Student: One arginine stands out on this target's binding site, because the charged residues around it are mostly glutamates. The target is ThiS, a thiamine biosynthesis protein from a Thermoproteota archaeon, and the binder is a nanobody.
Target, ThiS: MRRQVRVRLEGEEVSVDASMRISELMRELGYHPEAHVPVVNGSPAPERMYLSDGDDVRFVRITVHHPGV
Binder, starting nanobody: QVQLVESGGGSVQAGGSLRLSCAASGSTSSIKAMAWFRQAPGKGREGVAVISSGTNYADAVKGRFTISQDNAKNTLYLQMNSLKPEDTAMYYCAAGSLELLGGVVSNERLYQYWGQGTQVTVSS

The two are predicted to dock like this:
Amino acid sequence: MRRQVRVRLEGEEVSVDASMRISELMRELGYHPEAHVPVVNGSPAPERMYLSDGDDVRFVRITVHHPGV
Amino acid sequence: QVQLVESGGGSVQAGGSLRLSCAASGSTSSIKAMAWFRQAPGKGREGVAVISSGTNYADAVKGRFTISQDNAKNTLYLQMNSLKPEDTAMYYCAAGSLELLGGVVSNERLYQYWGQGTQVTVSS
């Protein structure tokens, strides 16, 4: 039996396999890691992070600043 | 990889009924949520109905539309009764790998697989 965790993902409550890393979830949902950063409970999260019950997960677009401005 | 193919669209007079089907093939064991979306000309795509751990509907279709599925045939259905001209739209089948625990899903990013759509036209 696969253990599940309940997380809020972009405002929607979902059930996710407890063995899934944030990077796998990001890829599954079509968020590109060169364009988005995972934010868990308000803080940037490492790719290898596993999710926990009650986590609030968002994928935030990376903003690139032009040099010298 | 999952492929979705809708069928059952067409033209009908107001008050009529249609039944849409969506056949899923490929790696279908990974699917945990299925939904119908629709897009009328000049409008954004909106959620119509979702089936995952339960079912839910957009307010505009409650009591008239019923989502169901046949897991043995990997087929999703939308029974549409008491159709109105406002229901005229391209209807899309969508599938996702995450179990959804409530509500009508407005975020299309939760669905990784999409059909090409089937047209429903309801005339006065």
What meets that arginine?

Tutor: The binder's Leu101 packs on it, the target's Arg6, and on Glu13, Val14 and Ser15. Everything here is computed, not measured: a structure prediction model supplies the complexes, and each effect comes from comparing how it scores the interfaces. Numbering simply runs along each chain. The binder residues we discuss, 97 to 112, all lie in its third loop, CDR3; the target residues all have lower numbers. The starting nanobody is our first working design.

Student: Take arginine in place of both Gly103 and Leu110.

Tutor: Gly103 only grazes the target's Glu12, while Leu110 packs on Leu9 and Glu12. The variant is predicted to bind about as well as the working design, which stays unchanged. Arg110 forms salt bridges with Glu10 and Glu12, and the backbone of Arg103 hydrogen-bonds to Glu12. Perhaps the new charge pairing only makes up for the greasy contact given away.

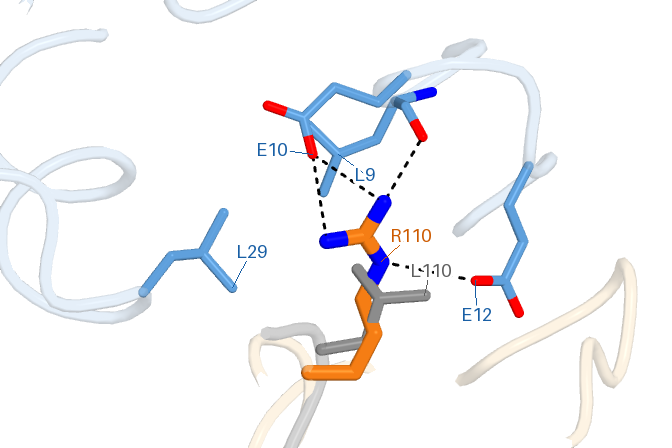
Arginine in place of the binder's Leu110, with the old side chain gray, the new one orange, and the target's Leu9, Glu10, Glu12 and Leu29 blue. Each close-up shows one of several predicted models, with close polar atoms joined by dashes; the text follows the consensus of the predictions, so the two can differ.

Student: And phenylalanine in place of Leu100, with arginine in place of Leu110?

Tutor: Leu100 packs on the target's Val14, and Leu110 on Leu9 and Glu12. This variant is expected to be a weaker binder, so neither change is kept. Phe100 spreads over Leu9, Glu12 and Val14, and Arg110 pairs with Glu12. The contacts look richer, so they don't explain the loss.

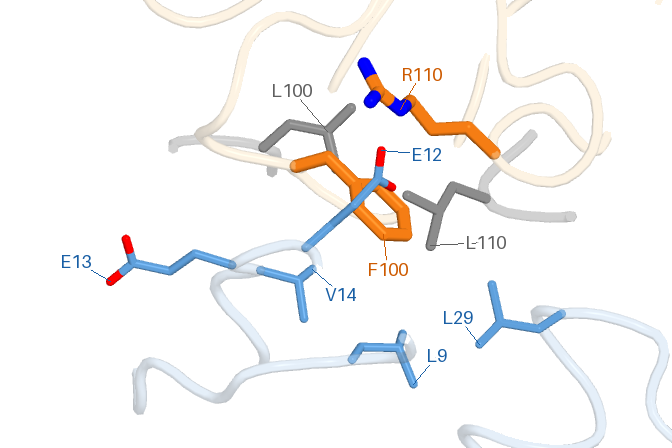
Phenylalanine in place of Leu100 and arginine in place of Leu110, near the target's Leu9, Glu12, Glu13, Val14 and Leu29.

Student: What about tyrosine in place of Gln112?

Tutor: Gln112 lightly touches the target's Glu28 and Leu29. With tyrosine there, the nanobody is a poorer predicted binder, and Gln112 stays. Tyr112 finds only a slight contact with Glu28, so the larger ring seems to gain nothing for its size.

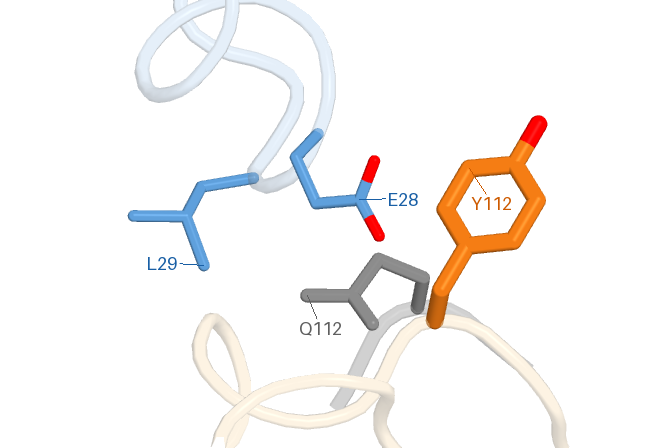
Tyrosine in place of the binder's Gln112, near the target's Glu28 and Leu29.

Student: Next, glycine in place of Ser97 and proline in place of Gly102.

Tutor: Ser97 hydrogen-bonds to the target's Glu28 and packs on it; Gly102 just brushes Glu12 and Glu13. The variant is predicted to bind far worse, and the working design stands. The model can't settle on a placement, so there are no contacts to read. Glycine has no side chain to bond with Glu28, and proline stiffens a loop, but the pair can't be separated.

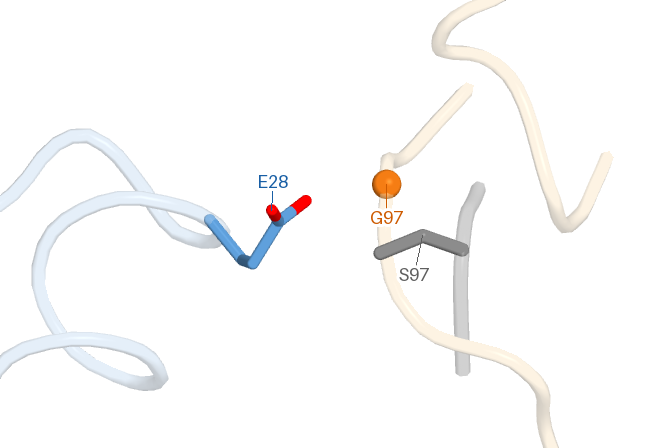
Glycine in place of the binder's Ser97, near the target's Glu28.

Student: Try methionine in place of Leu101 and tyrosine in place of Leu110.

Tutor: Leu101 has the contacts I described, plus a backbone-to-backbone hydrogen bond with the target's Glu13. Leu110 packs on Leu9 and Glu12. Together the changes give a weaker expected binder, and both are dropped. Met101 keeps all of Leu101's contacts, and Tyr110 adds a bond to the backbone of Leu9 and packing on Leu29. Nothing in those contacts accounts for the loss.

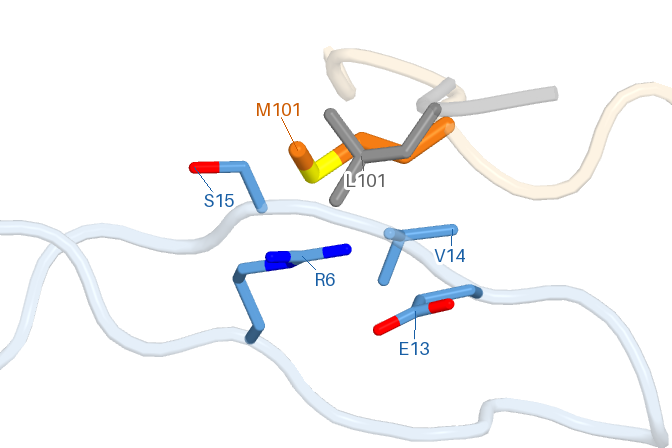
Methionine in place of the binder's Leu101, near the target's Arg6, Glu13, Val14 and Ser15.

Student: Now isoleucine in place of Leu100 and histidine in place of Leu101.

Tutor: Leu100 packs on the target's Val14, and Leu101 is as before. This variant is a better predicted binder, so both changes carry forward. His101 still packs on Arg6, Glu13 and Val14, keeps the backbone bond to Glu13, and gains a hydrogen bond to Ser15. Ile100 makes only light contact. A likely reason is that histidine is polar and can bond with Ser15, which leucine's side chain cannot.

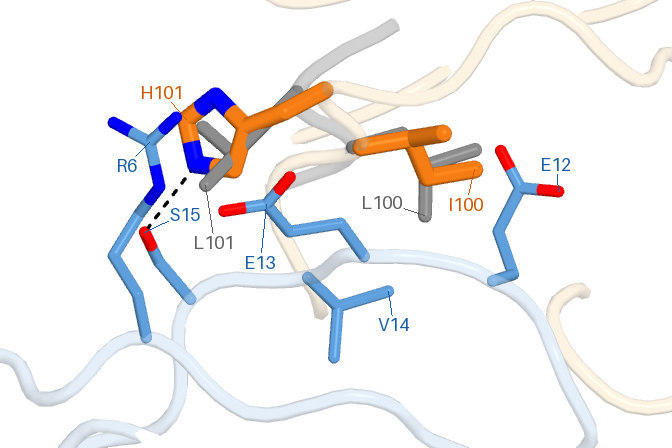
Isoleucine in place of Leu100 and histidine in place of Leu101, near the target's Arg6, Glu12, Glu13, Val14 and Ser15.

Student: With those in place, glutamate for Leu110 and leucine for Gln112?

Tutor: Leu110 packs on the target's Leu9 and Glu12, and Gln112 grazes Glu28 and Leu29. The result is predicted to bind far worse, and neither change stays. Glu110 sits close to Glu12, and Leu112 barely touches Glu28. Repulsion between like charges probably contributes.

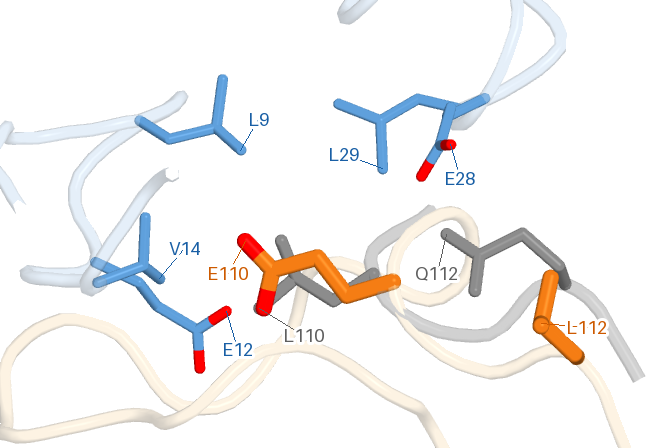
Glutamate in place of Leu110 and leucine in place of Gln112, near the target's Leu9, Glu12, Val14, Glu28 and Leu29.

Student: How about glycine in place of both Arg109 and Leu110?

Tutor: Arg109 packs on the target's Tyr31, and Leu110 on Leu9 and Glu12. Far weaker binding is expected, and the working design is kept. No reliable placement emerges. Two neighboring side chains vanish at once, which probably leaves this end of the loop with little to hold on to.

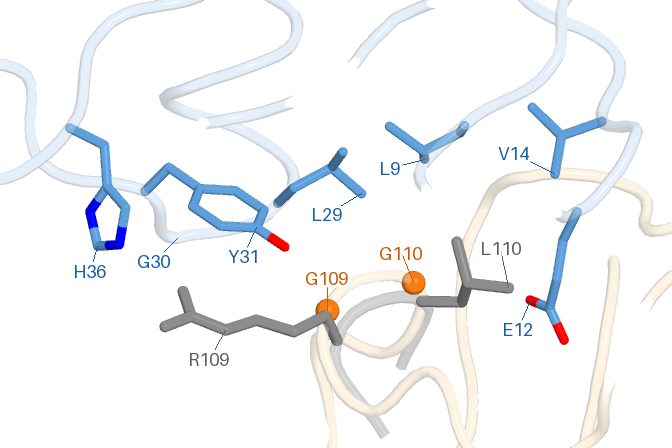
Glycine in place of Arg109 and Leu110, near the target's Leu9, Glu12, Val14, Leu29, Gly30, Tyr31 and His36.

Student: Then threonine in place of Glu99 and serine in place of Gly102.

Tutor: Glu99 holds the target's Ser15 by a backbone-to-backbone bond, and Gly102 only brushes Glu12 and Glu13. This pair is expected to make a stronger binder, and it joins the working design. Thr99 keeps the backbone bond. Ser102 now bonds to Glu12, packs on it, and pairs with Glu13 through the backbone. Elsewhere, Arg109 reaches the backbone of Leu29, while Leu110 loses its packing. Serine's small polar group probably suits the glutamates, though the two changes aren't separated.

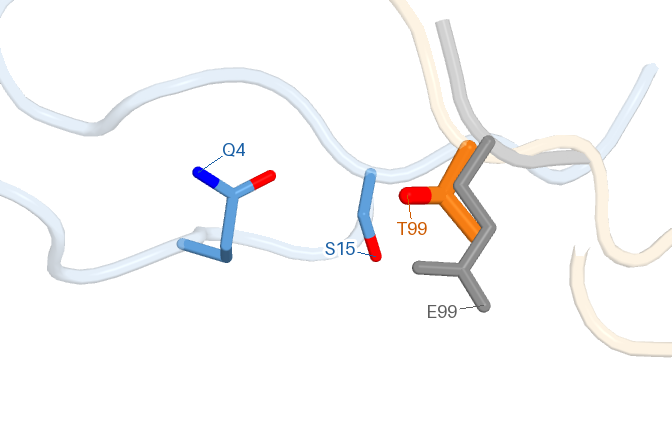
Threonine in place of the binder's Glu99, near the target's Gln4 and Ser15.

Student: Arginine in place of Thr99, with aspartate in place of Arg109?

Tutor: Thr99 offers that backbone bond to the target's Ser15. Arg109 bonds to the backbone of Leu29 and Gly30 and packs on Tyr31. The variant is a poorer predicted binder, and both changes are dropped. Arg99 keeps the backbone bond. Asp109 holds Tyr31 but loses the other two bonds and sits near Glu10, a likely clash of like charges.

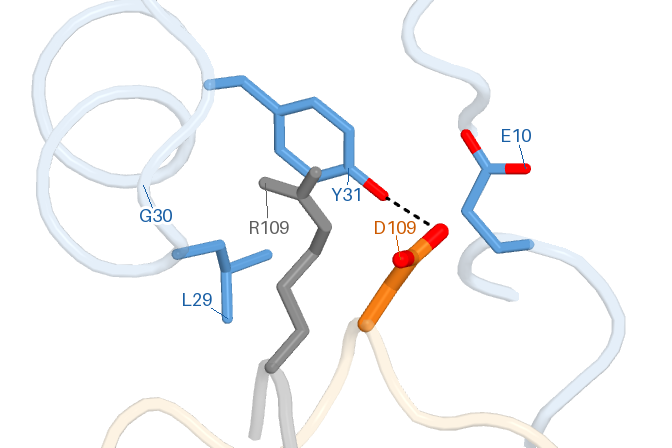
Aspartate in place of the binder's Arg109, near the target's Glu10, Leu29, Gly30 and Tyr31.

Student: And methionine in place of Thr99, with glycine in place of Arg109?

Tutor: The old contacts are the same as in the previous question. Again the variant is predicted to bind worse, and the working design is unchanged. Met99 keeps the backbone bond to Ser15, but Gly109 has only a backbone bond to Tyr31. Losing arginine's long side chain is the likelier cost.

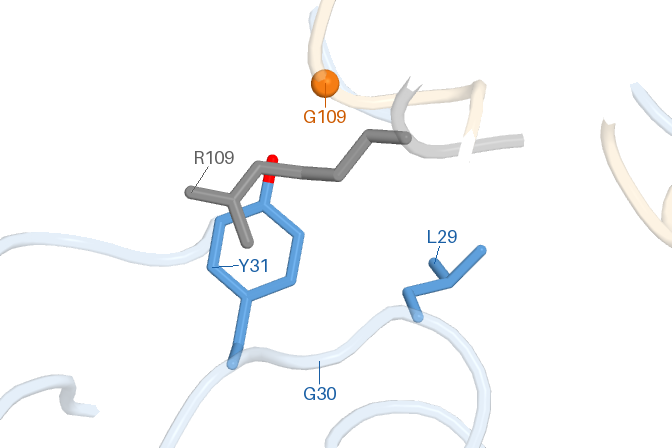
Glycine in place of the binder's Arg109, near the target's Leu29, Gly30 and Tyr31.

Student: Glutamine in place of His101 and tyrosine in place of Arg109?

Tutor: His101 covers the target's Arg6, Glu13, Val14 and Ser15, with bonds to the last three's neighbors in charge and polarity, Glu13 and Ser15; Arg109 holds Leu29, Gly30 and Tyr31. The variant is a far poorer predicted binder, so both originals stay. The model finds no dependable pose, and the pair leaves the blame unassigned.

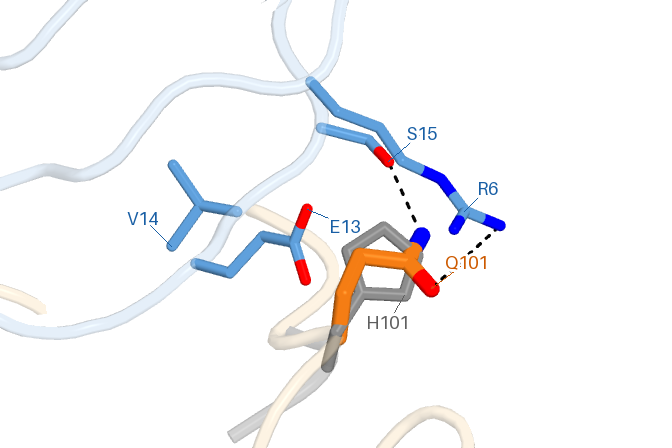
Glutamine in place of the binder's His101, near the target's Arg6, Glu13, Val14 and Ser15.

Student: Asparagine in place of Ser97 and aspartate in place of Leu110?

Tutor: Ser97 hydrogen-bonds to the target's Glu28, and Leu110 now only grazes Leu9 and Leu29. Binding is predicted to be far worse, and neither change is kept. Asn97 preserves its bond, whereas Asp110 lies close to Glu12. Like charges are again a plausible cause.

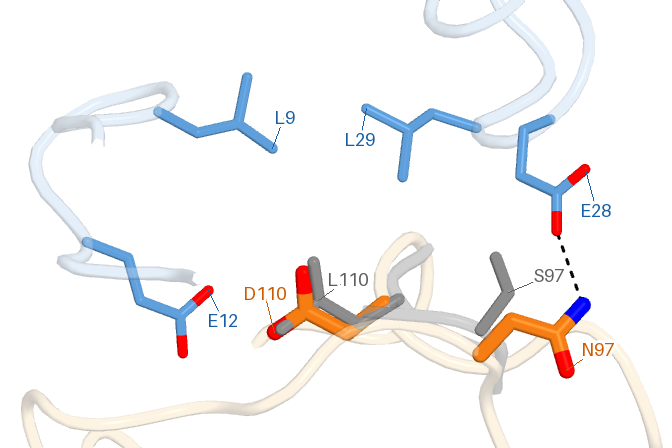
Asparagine in place of Ser97 and aspartate in place of Leu110, near the target's Leu9, Glu12, Glu28 and Leu29.

Student: What does aspartate in place of Arg109 do alone?

Tutor: Arg109 still bonds to the backbone of the target's Leu29 and Gly30 and packs on Tyr31. Alone, the change gives a weaker expected binder, and Arg109 remains. Asp109 bonds to Tyr31 but gives up Leu29 and Gly30, and Gln112 loses its hold on Glu28. The shorter, negative side chain seems a poor substitute here.

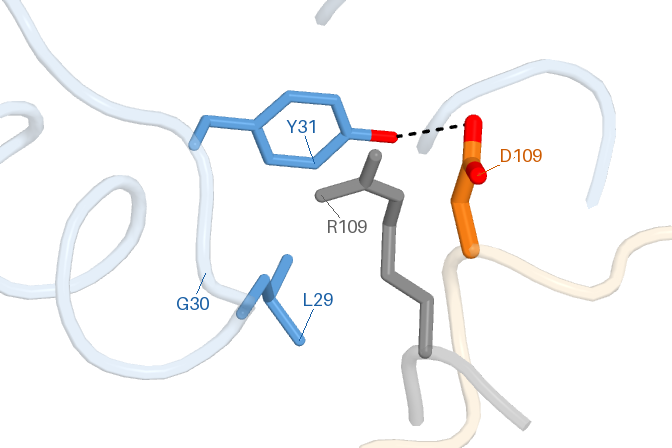
Aspartate as the only change, in place of the binder's Arg109, near the target's Leu29, Gly30 and Tyr31.

Student: Asparagine in place of both Ser102 and Gln112?

Tutor: Ser102 bonds to the target's Glu12 and Glu13; Gln112 bonds to the backbone of Glu28 and packs on it. The variant is predicted to bind far worse, and both residues stay. Asn102 bonds to Glu13 but loses Glu12, and Asn112 keeps its bond without the packing. The lost contacts fit the direction of the result, if not clearly its size.

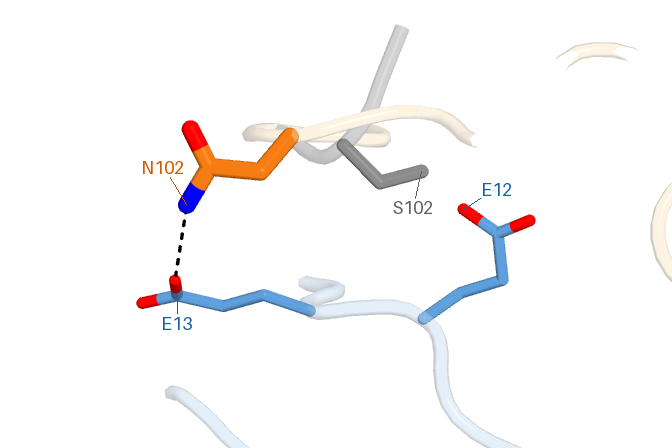
Asparagine in place of the binder's Ser102, near the target's Glu12 and Glu13.

Student: Glutamate in place of His101?

Tutor: His101 has the contacts just described. With glutamate, the nanobody is a poorer predicted binder, and His101 stays. Glu101 keeps those contacts and even adds a salt bridge with the target's Arg6. Perhaps its charge is unwelcome beside Glu13.

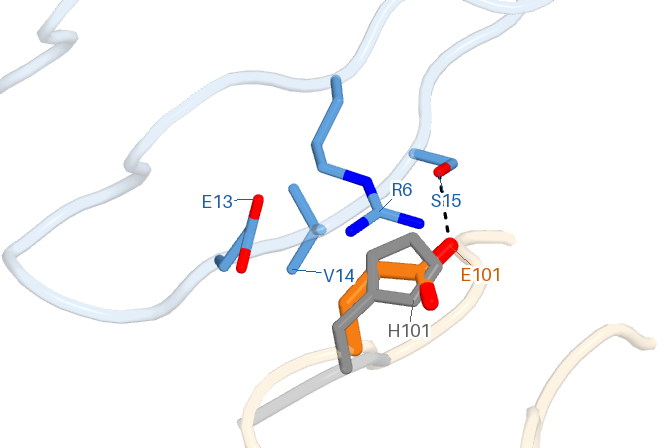
Glutamate in place of the binder's His101, near the target's Arg6, Glu13, Val14 and Ser15.

Student: Isoleucine in place of Leu98 and tryptophan in place of Arg109?

Tutor: Leu98 packs on the target's Val14, Val16 and Leu25; Arg109 is as before. Much weaker binding is expected, and neither change is adopted. Ile98 loses Leu25. Trp109 covers Leu9, Glu10, Glu12 and Tyr31, but the bonds to Leu29 and Gly30 go. A bulky ring apparently doesn't replace arginine's bonds.

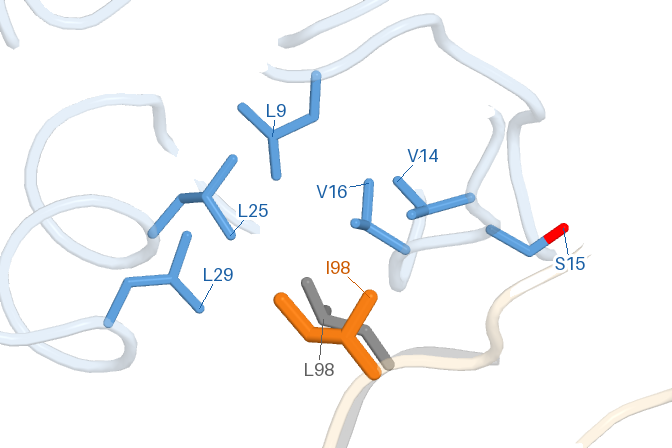
Isoleucine in place of the binder's Leu98, near the target's Leu9, Val14, Ser15, Val16, Leu25 and Leu29.

Student: Tyrosine in place of Leu110, by itself?

Tutor: Leu110 only grazes the target's Leu9 and Leu29. This variant is predicted to bind better, and Tyr110 enters the working design. It bonds to Glu12 and packs on Glu12 and Val14, though Ser102 gives up its own bond to Glu12. Tyrosine probably suits the spot by pairing a broad ring with a polar hydroxyl.

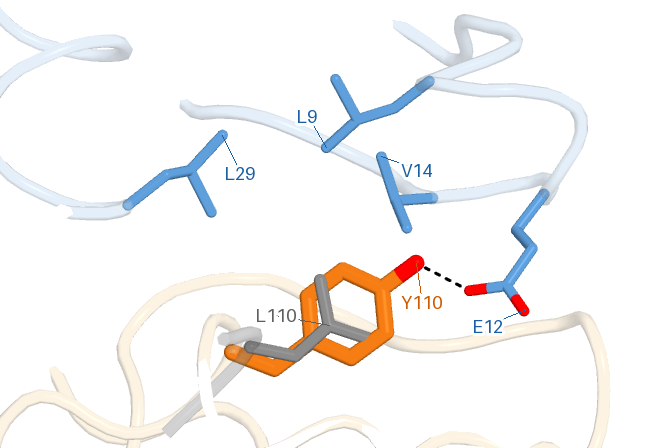
Tyrosine in place of the binder's Leu110, near the target's Leu9, Glu12, Val14 and Leu29.

Student: Lysine in place of Ser97 and aspartate in place of His101?

Tutor: Ser97 bonds to the target's Glu28, and His101 keeps its usual contacts. The variant is expected to be a weaker binder, so both changes are dropped. Lys97 forms a salt bridge with Glu28, and Asp101 one with Arg6. Added charge pairs don't rescue it, and the contacts don't say why.

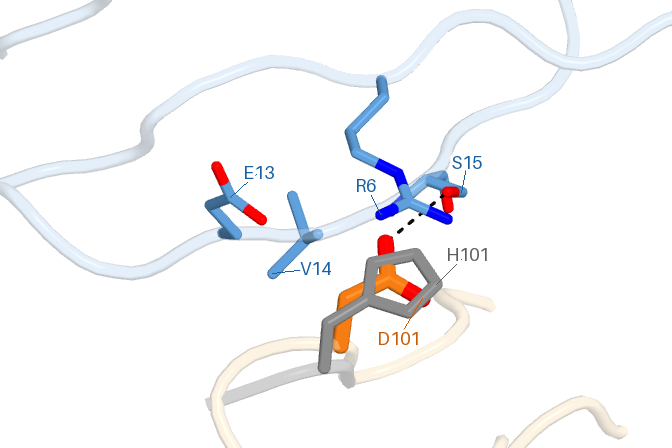
Aspartate in place of the binder's His101, near the target's Arg6, Glu13, Val14 and Ser15.

Student: So where does the working design end up?

Tutor: It carries Thr99, Ile100, His101, Ser102 and Tyr110, and is a far better predicted binder than the start.
Best design, nanobody: QVQLVESGGGSVQAGGSLRLSCAASGSTSSIKAMAWFRQAPGKGREGVAVISSGTNYADAVKGRFTISQDNAKNTLYLQMNSLKPEDTAMYYCAAGSLTIHSGVVSNERYYQYWGQGTQVTVSS

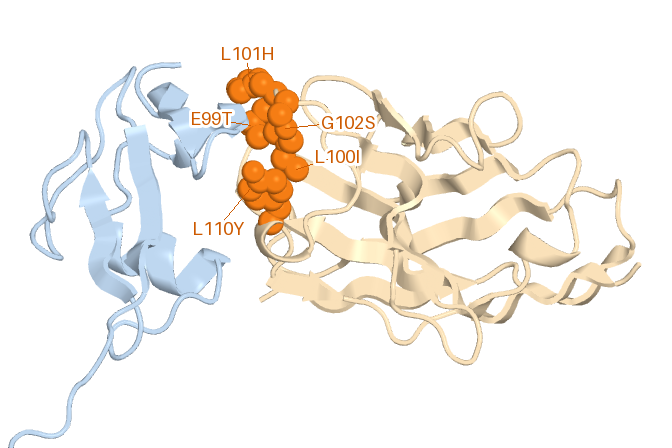
The whole final complex, target pale blue and binder pale orange, with the side chains that differ from the start as orange spheres.

Student: What does this target want from a binder?

Tutor: The predictions favor a polar, uncharged-to-basic loop over an acidic surface. At 101, histidine serves best: it packs on Arg6 and bonds to Ser15. Glutamate loses there alone, and aspartate, methionine and glutamine lose in pairs. At 109, keep arginine for the backbone of Leu29 and Gly30 and for Tyr31; aspartate fails even alone. At 110, tyrosine helps in the later design, though not beside Met101 earlier, and both acids lose in pairs near Glu12.

Small polar residues suit 97, facing Glu28, and 102, facing Glu12 and Glu13, although Ser102 arrived with Thr99. Position 99 works mainly through its backbone. Leucine at 98 fills the greasy patch of Val14, Val16 and Leu25, and glutamine at 112 holds Glu28. Avoid new acids near the glutamates, avoid stripping side chains from 109 and 110, and don't assume an extra salt bridge means stronger predicted binding.